Client: The target is a bacterial TfoX/Sxy family protein: MKKRSRPRRATGDRASPRQRQTGAPRADTLTPRLRSLLSGRHGIEERRMFGGTAFLLNGHMICGVQGDALVLRLGSEGAAAALEQPRTRPMDFTGKPLASMIYVDVAGYRQQADLRGWVEQAVRFARTLPPK

The starting design is this minibinder: MRVDPDEAHELLGEDAYDQPREAARIVERYVREFRRRIRRGRRLTARERRLLRLMEQFLREQRELAR

Folding the sequences together gives this model.
Amino acid sequence: MKKRSRPRRATGDRASPRQRQTGAPRADTLTPRLRSLLSGRHGIEERRMFGGTAFLLNGHMICGVQGDALVLRLGSEGAAAALEQPRTRPMDFTGKPLASMIYVDVAGYRQQADLRGWVEQAVRFARTLPPK
Amino acid sequence: MRVDPDEAHELLGEDAYDQPREAARIVERYVREFRRRIRRGRRLTARERRLLRLMEQFLREQRELAR
């Protein structure tokens, strides 16, 4: 049998900067990105809700931020379909999943094209709702 | 007033976002009833405690927005 040598790691090198904070405090980069995607649209309102931010279109909640999660209102059919995709999860902050709303994790919205796609889906749903 | 956790769940979802003034009026009644139960020495379930915290947070935030 061949004898296997393990590659030896360099010893005594500089310590990895593991606890280097990734933002001190990490600026909420999601809220400004949503603001940018929605700015200039007629009927957009921004509101503080449940420790995060919510955006409304003509009085209907469309999307928001809770911690680092993207919140989306997609309606019950849209939410169910979206939950089949990676990086999505039920919005269950009340102790029970909301049927029309989901969370998307950072990896699911990191790319601007992905974030834009999610936001447009939420806008499409909101436009199916009666005007206020 | 009876407090139904499933009704509170629905209220704190879409209604809180879309109709915050109407939701706040109803939420205030729920908070008063939960606090009354606590004053009488009754325990809240874990879900009821979560709902109470969320409702109190919601009311605080609505007061800040009204300033």

Consultant: Every structure and outcome here reflects how a computer model pictures the interface, and none comes from a laboratory measurement.

Client: The first trial makes the edit L51F in the binder's third helix. How does it fare?

Consultant: It ranks worse than the starting design, which remains our template, the best design so far. L51 rests against the target's T94, and phenylalanine does too, but the binder's R50 and L54 lose their hold on that threonine. Farther away, binder D18 trades a backbone hydrogen bond to target K132 for a salt bridge. The larger ring may crowd its neighbours off T94.

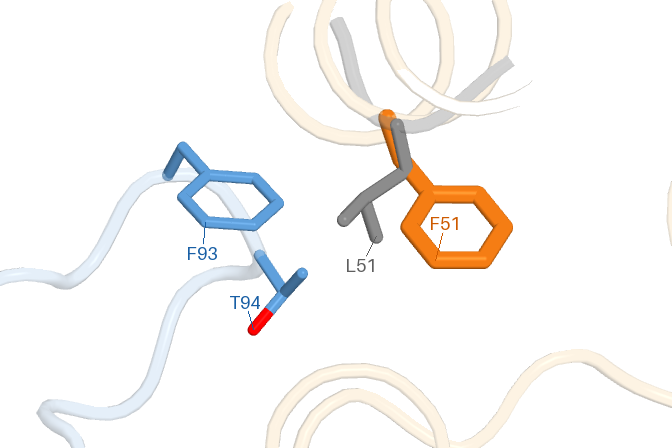
L51F near target F93 and T94, with the old binder laid onto the new pose; in close-ups the old side chain is gray, the new one orange and target residues blue. Here and below, any dashes link polar atoms that lie close in one sampled model; some don't hold up in repeat predictions, and the text doesn't count them.

Client: What about A16S in the first helix, Q19N in the loop after it, and E61P in the third helix?

Consultant: That is a far poorer predicted binder, with no reliable placement on the target. In the template, A16 lies against target F50 and Q19 grazes K132. E61 sits against target R48, M49 and F50 and hydrogen bonds to the backbone of F50 and G51. Proline cannot reproduce those bonds and tends to disrupt helices, so it is a plausible culprit, though the edits are not tested separately.

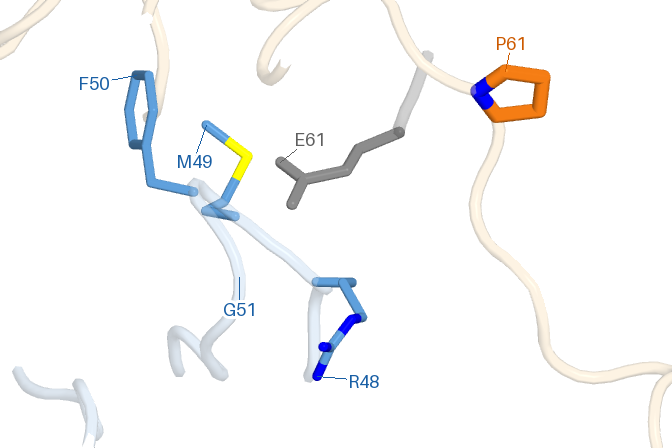
E61P with target R48, M49, F50 and G51, the variant laid onto the earlier design's pose.

Client: And L54H, in the third helix?

Consultant: It ranks far worse, and the binder's position becomes uncertain. The leucine nestles against target F93 and T94. Histidine is flatter and more polar, and probably suits that largely nonpolar contact badly.

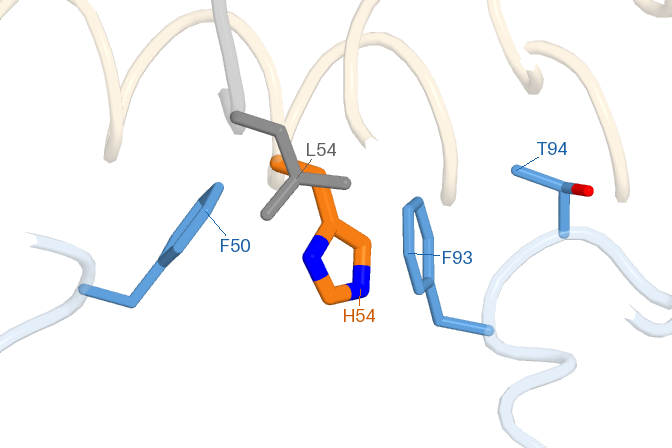
L54H with target F50, F93 and T94.

Client: How does Q19M compare with the template?

Consultant: The methionine version is a poorer predicted binder. Like glutamine, it only brushes target K132, so a greasier flexible chain adds no real contact. The contacts do not explain the drop itself.

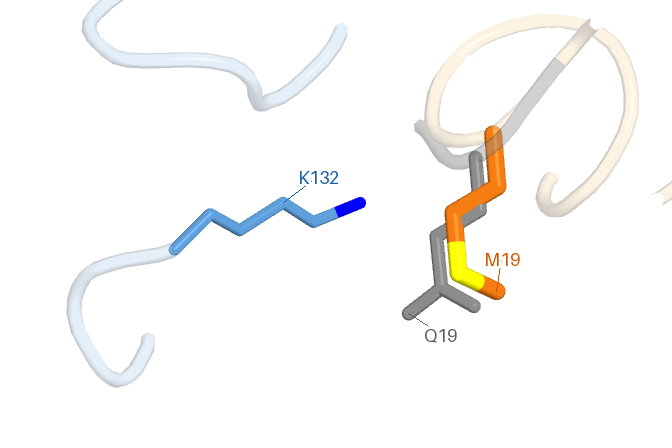
Q19M beside target K132.

Client: Suppose we combine L12M and G13A in the first helix with P20S in the second.

Consultant: Together they rank far worse, leaving no trustworthy model of the complex. In the template, L12 leans on target F50, G13 skims L98, and P20 lies against the target's R47. The edits could alter the fit at F50, crowd L98 or loosen the start of the second helix, but this trial cannot say which matters.

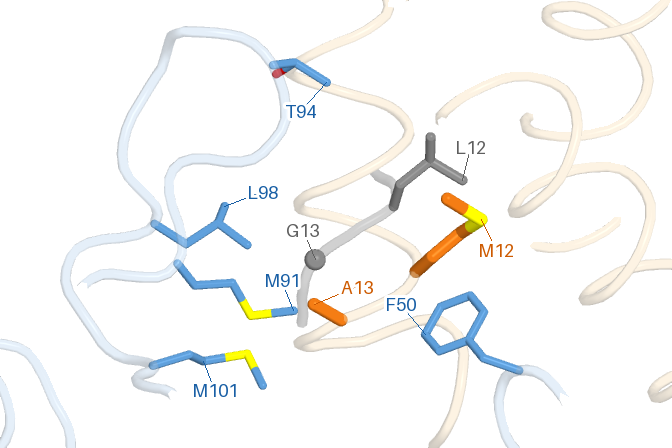
L12M and G13A with target F50, M91, T94, L98 and M101.

Client: What does E61N do on its own?

Consultant: It makes a far poorer predicted binder, again without a dependable pose. Asparagine is shorter than glutamate and uncharged, and likely cannot match its hydrogen bonds to the backbone of target F50 and G51. A carboxylate is well suited to accepting bonds from a loop's backbone amides. The result also shows that changing position 61 is enough to unsettle the modelled complex, even without proline.

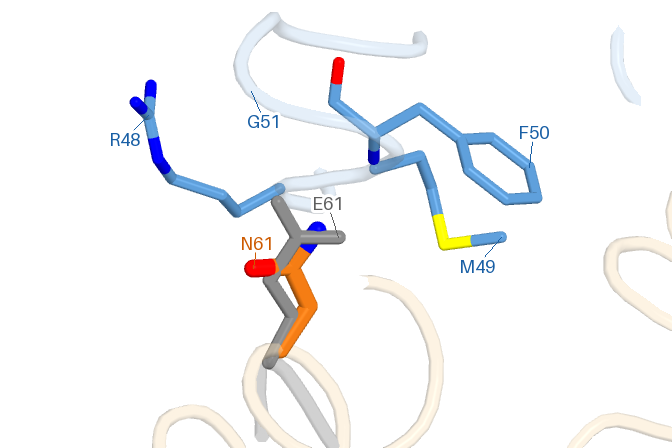
E61N with target R48, M49, F50 and G51, the variant laid onto the earlier design's pose.

Client: Back in the binder's loop, what happens with Q19Y?

Consultant: This one ranks far better and becomes the template. Where glutamine hardly reaches target K132, tyrosine settles against it. Binder D18 also gains a hydrogen bond to target H60, and the binder's R47 gains one to the backbone of target T94. A broad, rigid ring can offer a lysine chain a surface to lie along, which may explain why tyrosine helps where methionine does not.

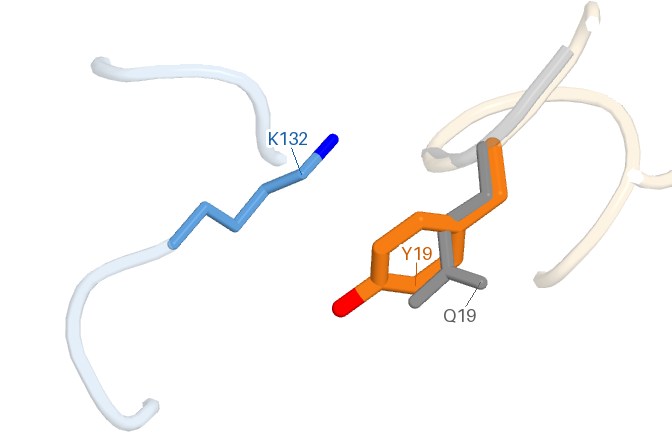
Q19Y beside target K132.

Client: With Y19 in place, how about E14P in the first helix, plus V31A and F34L in the second?

Consultant: The combination is a far poorer predicted binder. E14 lies against target R73, forms a salt bridge with it and hydrogen bonds to S100. Proline touches R73 and M101 but makes neither polar link. Other contacts shift too: binder L12 reaches target F93, while L54 leaves T94 and E61 leaves R48. Positions 31 and 34 have no lasting target contact, though shrinking them could disturb the binder's fold, so the cause is unresolved.

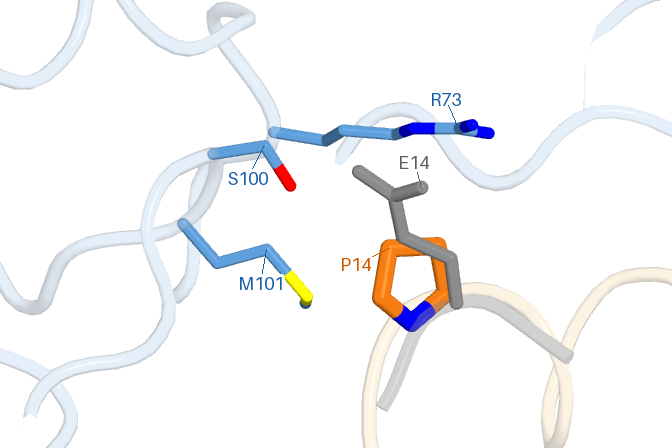
E14P with target R73, S100 and M101.

Client: Take E14R and D18E in the first helix, with the binder's R47E in the third.

Consultant: These rank far worse. R14 puts a positive charge near target R73 and scarcely touches it, giving up the salt bridge and the bond to S100. E18 keeps aspartate's links to R73 and the M61 backbone and gains a salt bridge with K132, but loses the hydrogen bonds to H60 and K132. E47 drops the bond to the target's T94 backbone and merely grazes K96. Repulsion at R73 is a reasonable suspicion, although any of the edits could contribute.

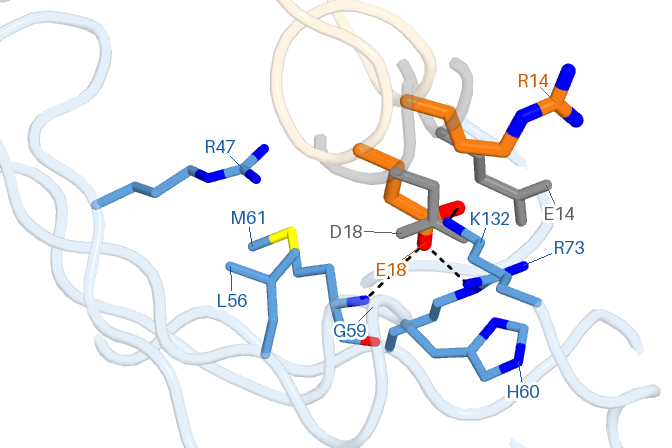
D18E and E14R with target R47, L56, G59, H60, M61, R73 and K132.

Client: Where does L54I land?

Consultant: It ranks about the same, so the template keeps leucine. In this template L54 touches target F50, F93 and T94, and isoleucine preserves all of that. Binder H9 adds a hydrogen bond to the backbone of target P97, without evident benefit. Set beside histidine, this suggests that the site wants an aliphatic side chain of this size and tolerates different branching.

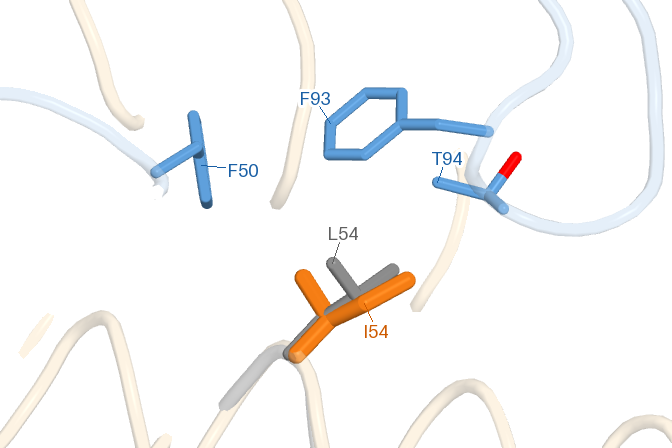
L54I with target F50, F93 and T94.

Client: What if E14P is the only edit?

Consultant: By itself it gives a far poorer predicted binder. Proline rests on target M101, and the contacts with R73 and S100 vanish. Binder H9 gains a bond to the backbone of target K96, but R50 and L54 come away from T94. So this edit needs no help from V31A or F34L to do damage, probably through the lost carboxylate and perhaps through strain on the helix.

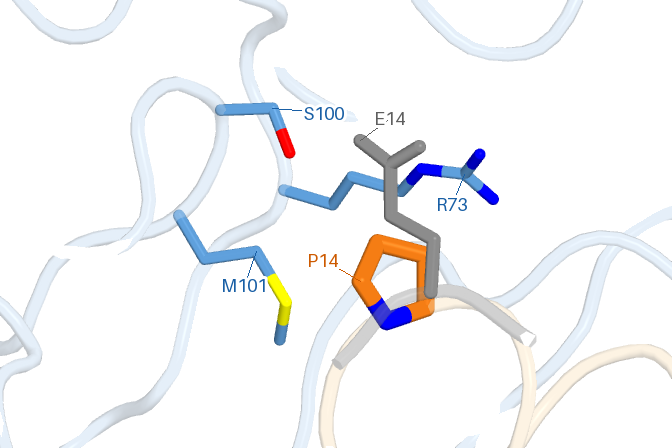
E14P alone, with target R73, S100 and M101.

Client: Now consider G13V in the first helix, with R50L and L51A in the third.

Consultant: That set ranks far worse. Valine makes fuller contact with target L98 than glycine does, but binder H9 loses K96 and L98, and L12 loses F50. R50, which lies along target T94 and G95, becomes a leucine that only skims F93, and A51 hardly reaches T94. Added bulk may displace the first helix while shorter side chains loosen the third, but their shares cannot be separated.

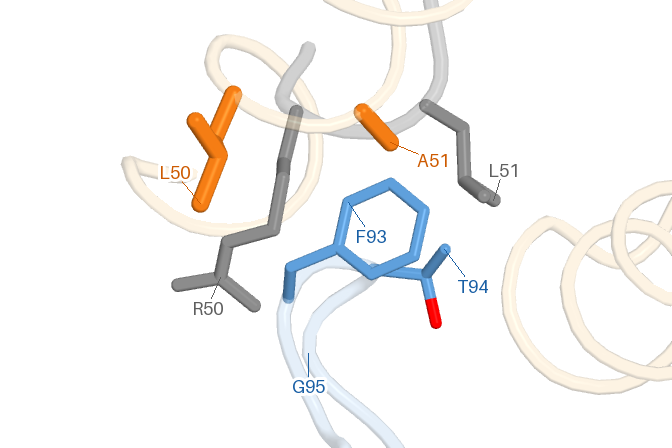
R50L and L51A with target F93, T94 and G95.

Client: How do I26A and F34L in the second helix do, alongside R42E in the following loop?

Consultant: They yield a poorer predicted binder. None of these positions holds a consistent contact with the target before or after, so the interface offers no explanation. Smaller hydrophobic residues at 26 and 34 might support the binder's helices less well, but that is conjecture.

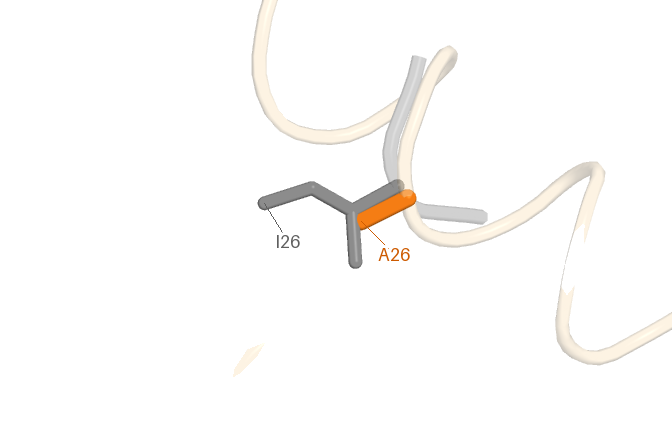
I26A, with no target residue close enough to draw.

Client: And R42E with E22Q in the second helix and L65A near the end of the third?

Consultant: This variant ranks better, and all three edits join Y19 in the template. Here too, neither the old nor the new side chains engage the target steadily, so contacts do not account for the gain. R42E appears in both this trial and the previous one, with opposite outcomes, and no single edit can take the credit.

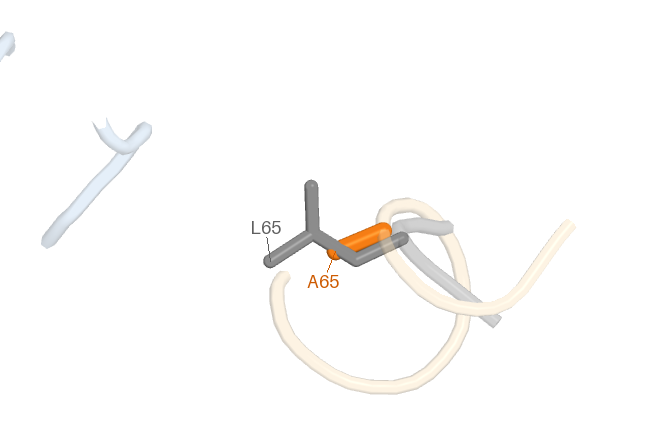
L65A, with no target residue close enough to draw.

Client: How does E14P behave in the updated template?

Consultant: Once more, it is a far poorer predicted binder. Proline touches target R73 and M101 but lacks the salt bridge and the hydrogen bond to S100. Binder R50 gains a bond to the target's T94 backbone, while L12 and L54 slip off that residue. Simply touching R73 appears to be no substitute for pairing with its charge.

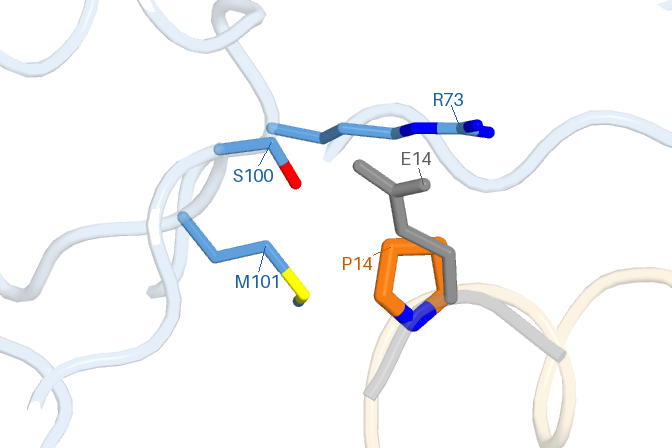
E14P in the updated template, with target R73, S100 and M101.

Client: What about R21E, in the second helix?

Consultant: The ranking is essentially unchanged, and the template keeps arginine. Neither side chain has a stable contact with the target, which fits the indifference to a reversed charge.

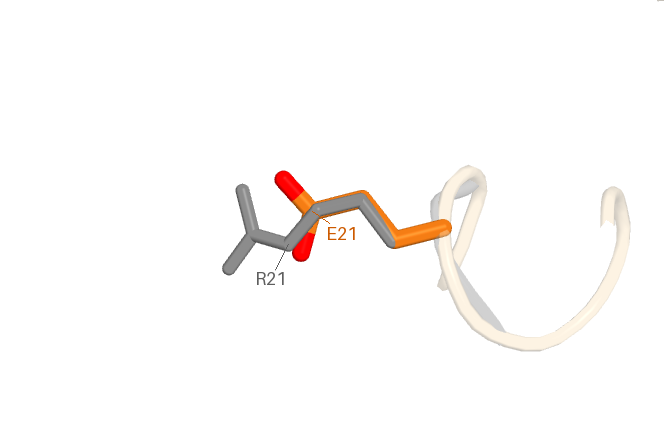
R21E, with no target residue close enough to draw.

Client: Which design is best overall?

Consultant: The one carrying Q19Y, E22Q, R42E and L65A. It ranks far better than the start, and its interface is predicted with confidence. Its sequence is: MRVDPDEAHELLGEDAYDYPRQAARIVERYVREFRRRIRRGERLTARERRLLRLMEQFLREQREAAR

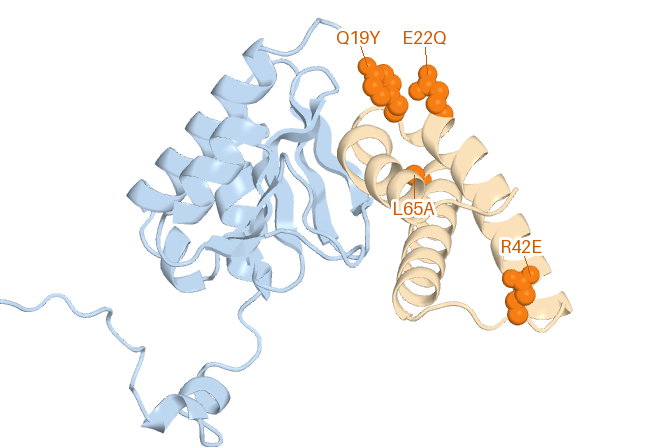
The whole final complex, target pale blue and binder pale orange, with side chains that differ from the start as orange spheres.

Client: So what does this target want from a binder?

Consultant: The predictions favor nonpolar cover for target M49, F50, F93 and T94, supplied by binder L12, A16, L51, L54 and F58. Position 54 takes leucine or isoleucine, and 51 prefers leucine to phenylalanine. Binder Y17 spans target M49, F50, A54, M61 and M101, while H9 meets T94, K96 and L98, though neither is tested by an edit.

Around that surface, they favor well-placed acids: binder E14 for target R73 and S100, D18 for R73, H60 and the M61 backbone, and E61 for the backbone of F50 and G51. Tyrosine at binder position 19, lying against target K132, is the clearest single gain.

They disfavor proline at binder position 14, methionine at 19, histidine at 54 and asparagine at 61. With less certainty, since these edits come in groups, they also argue against a positive charge facing target R73 and against shortening the side chains that hold T94.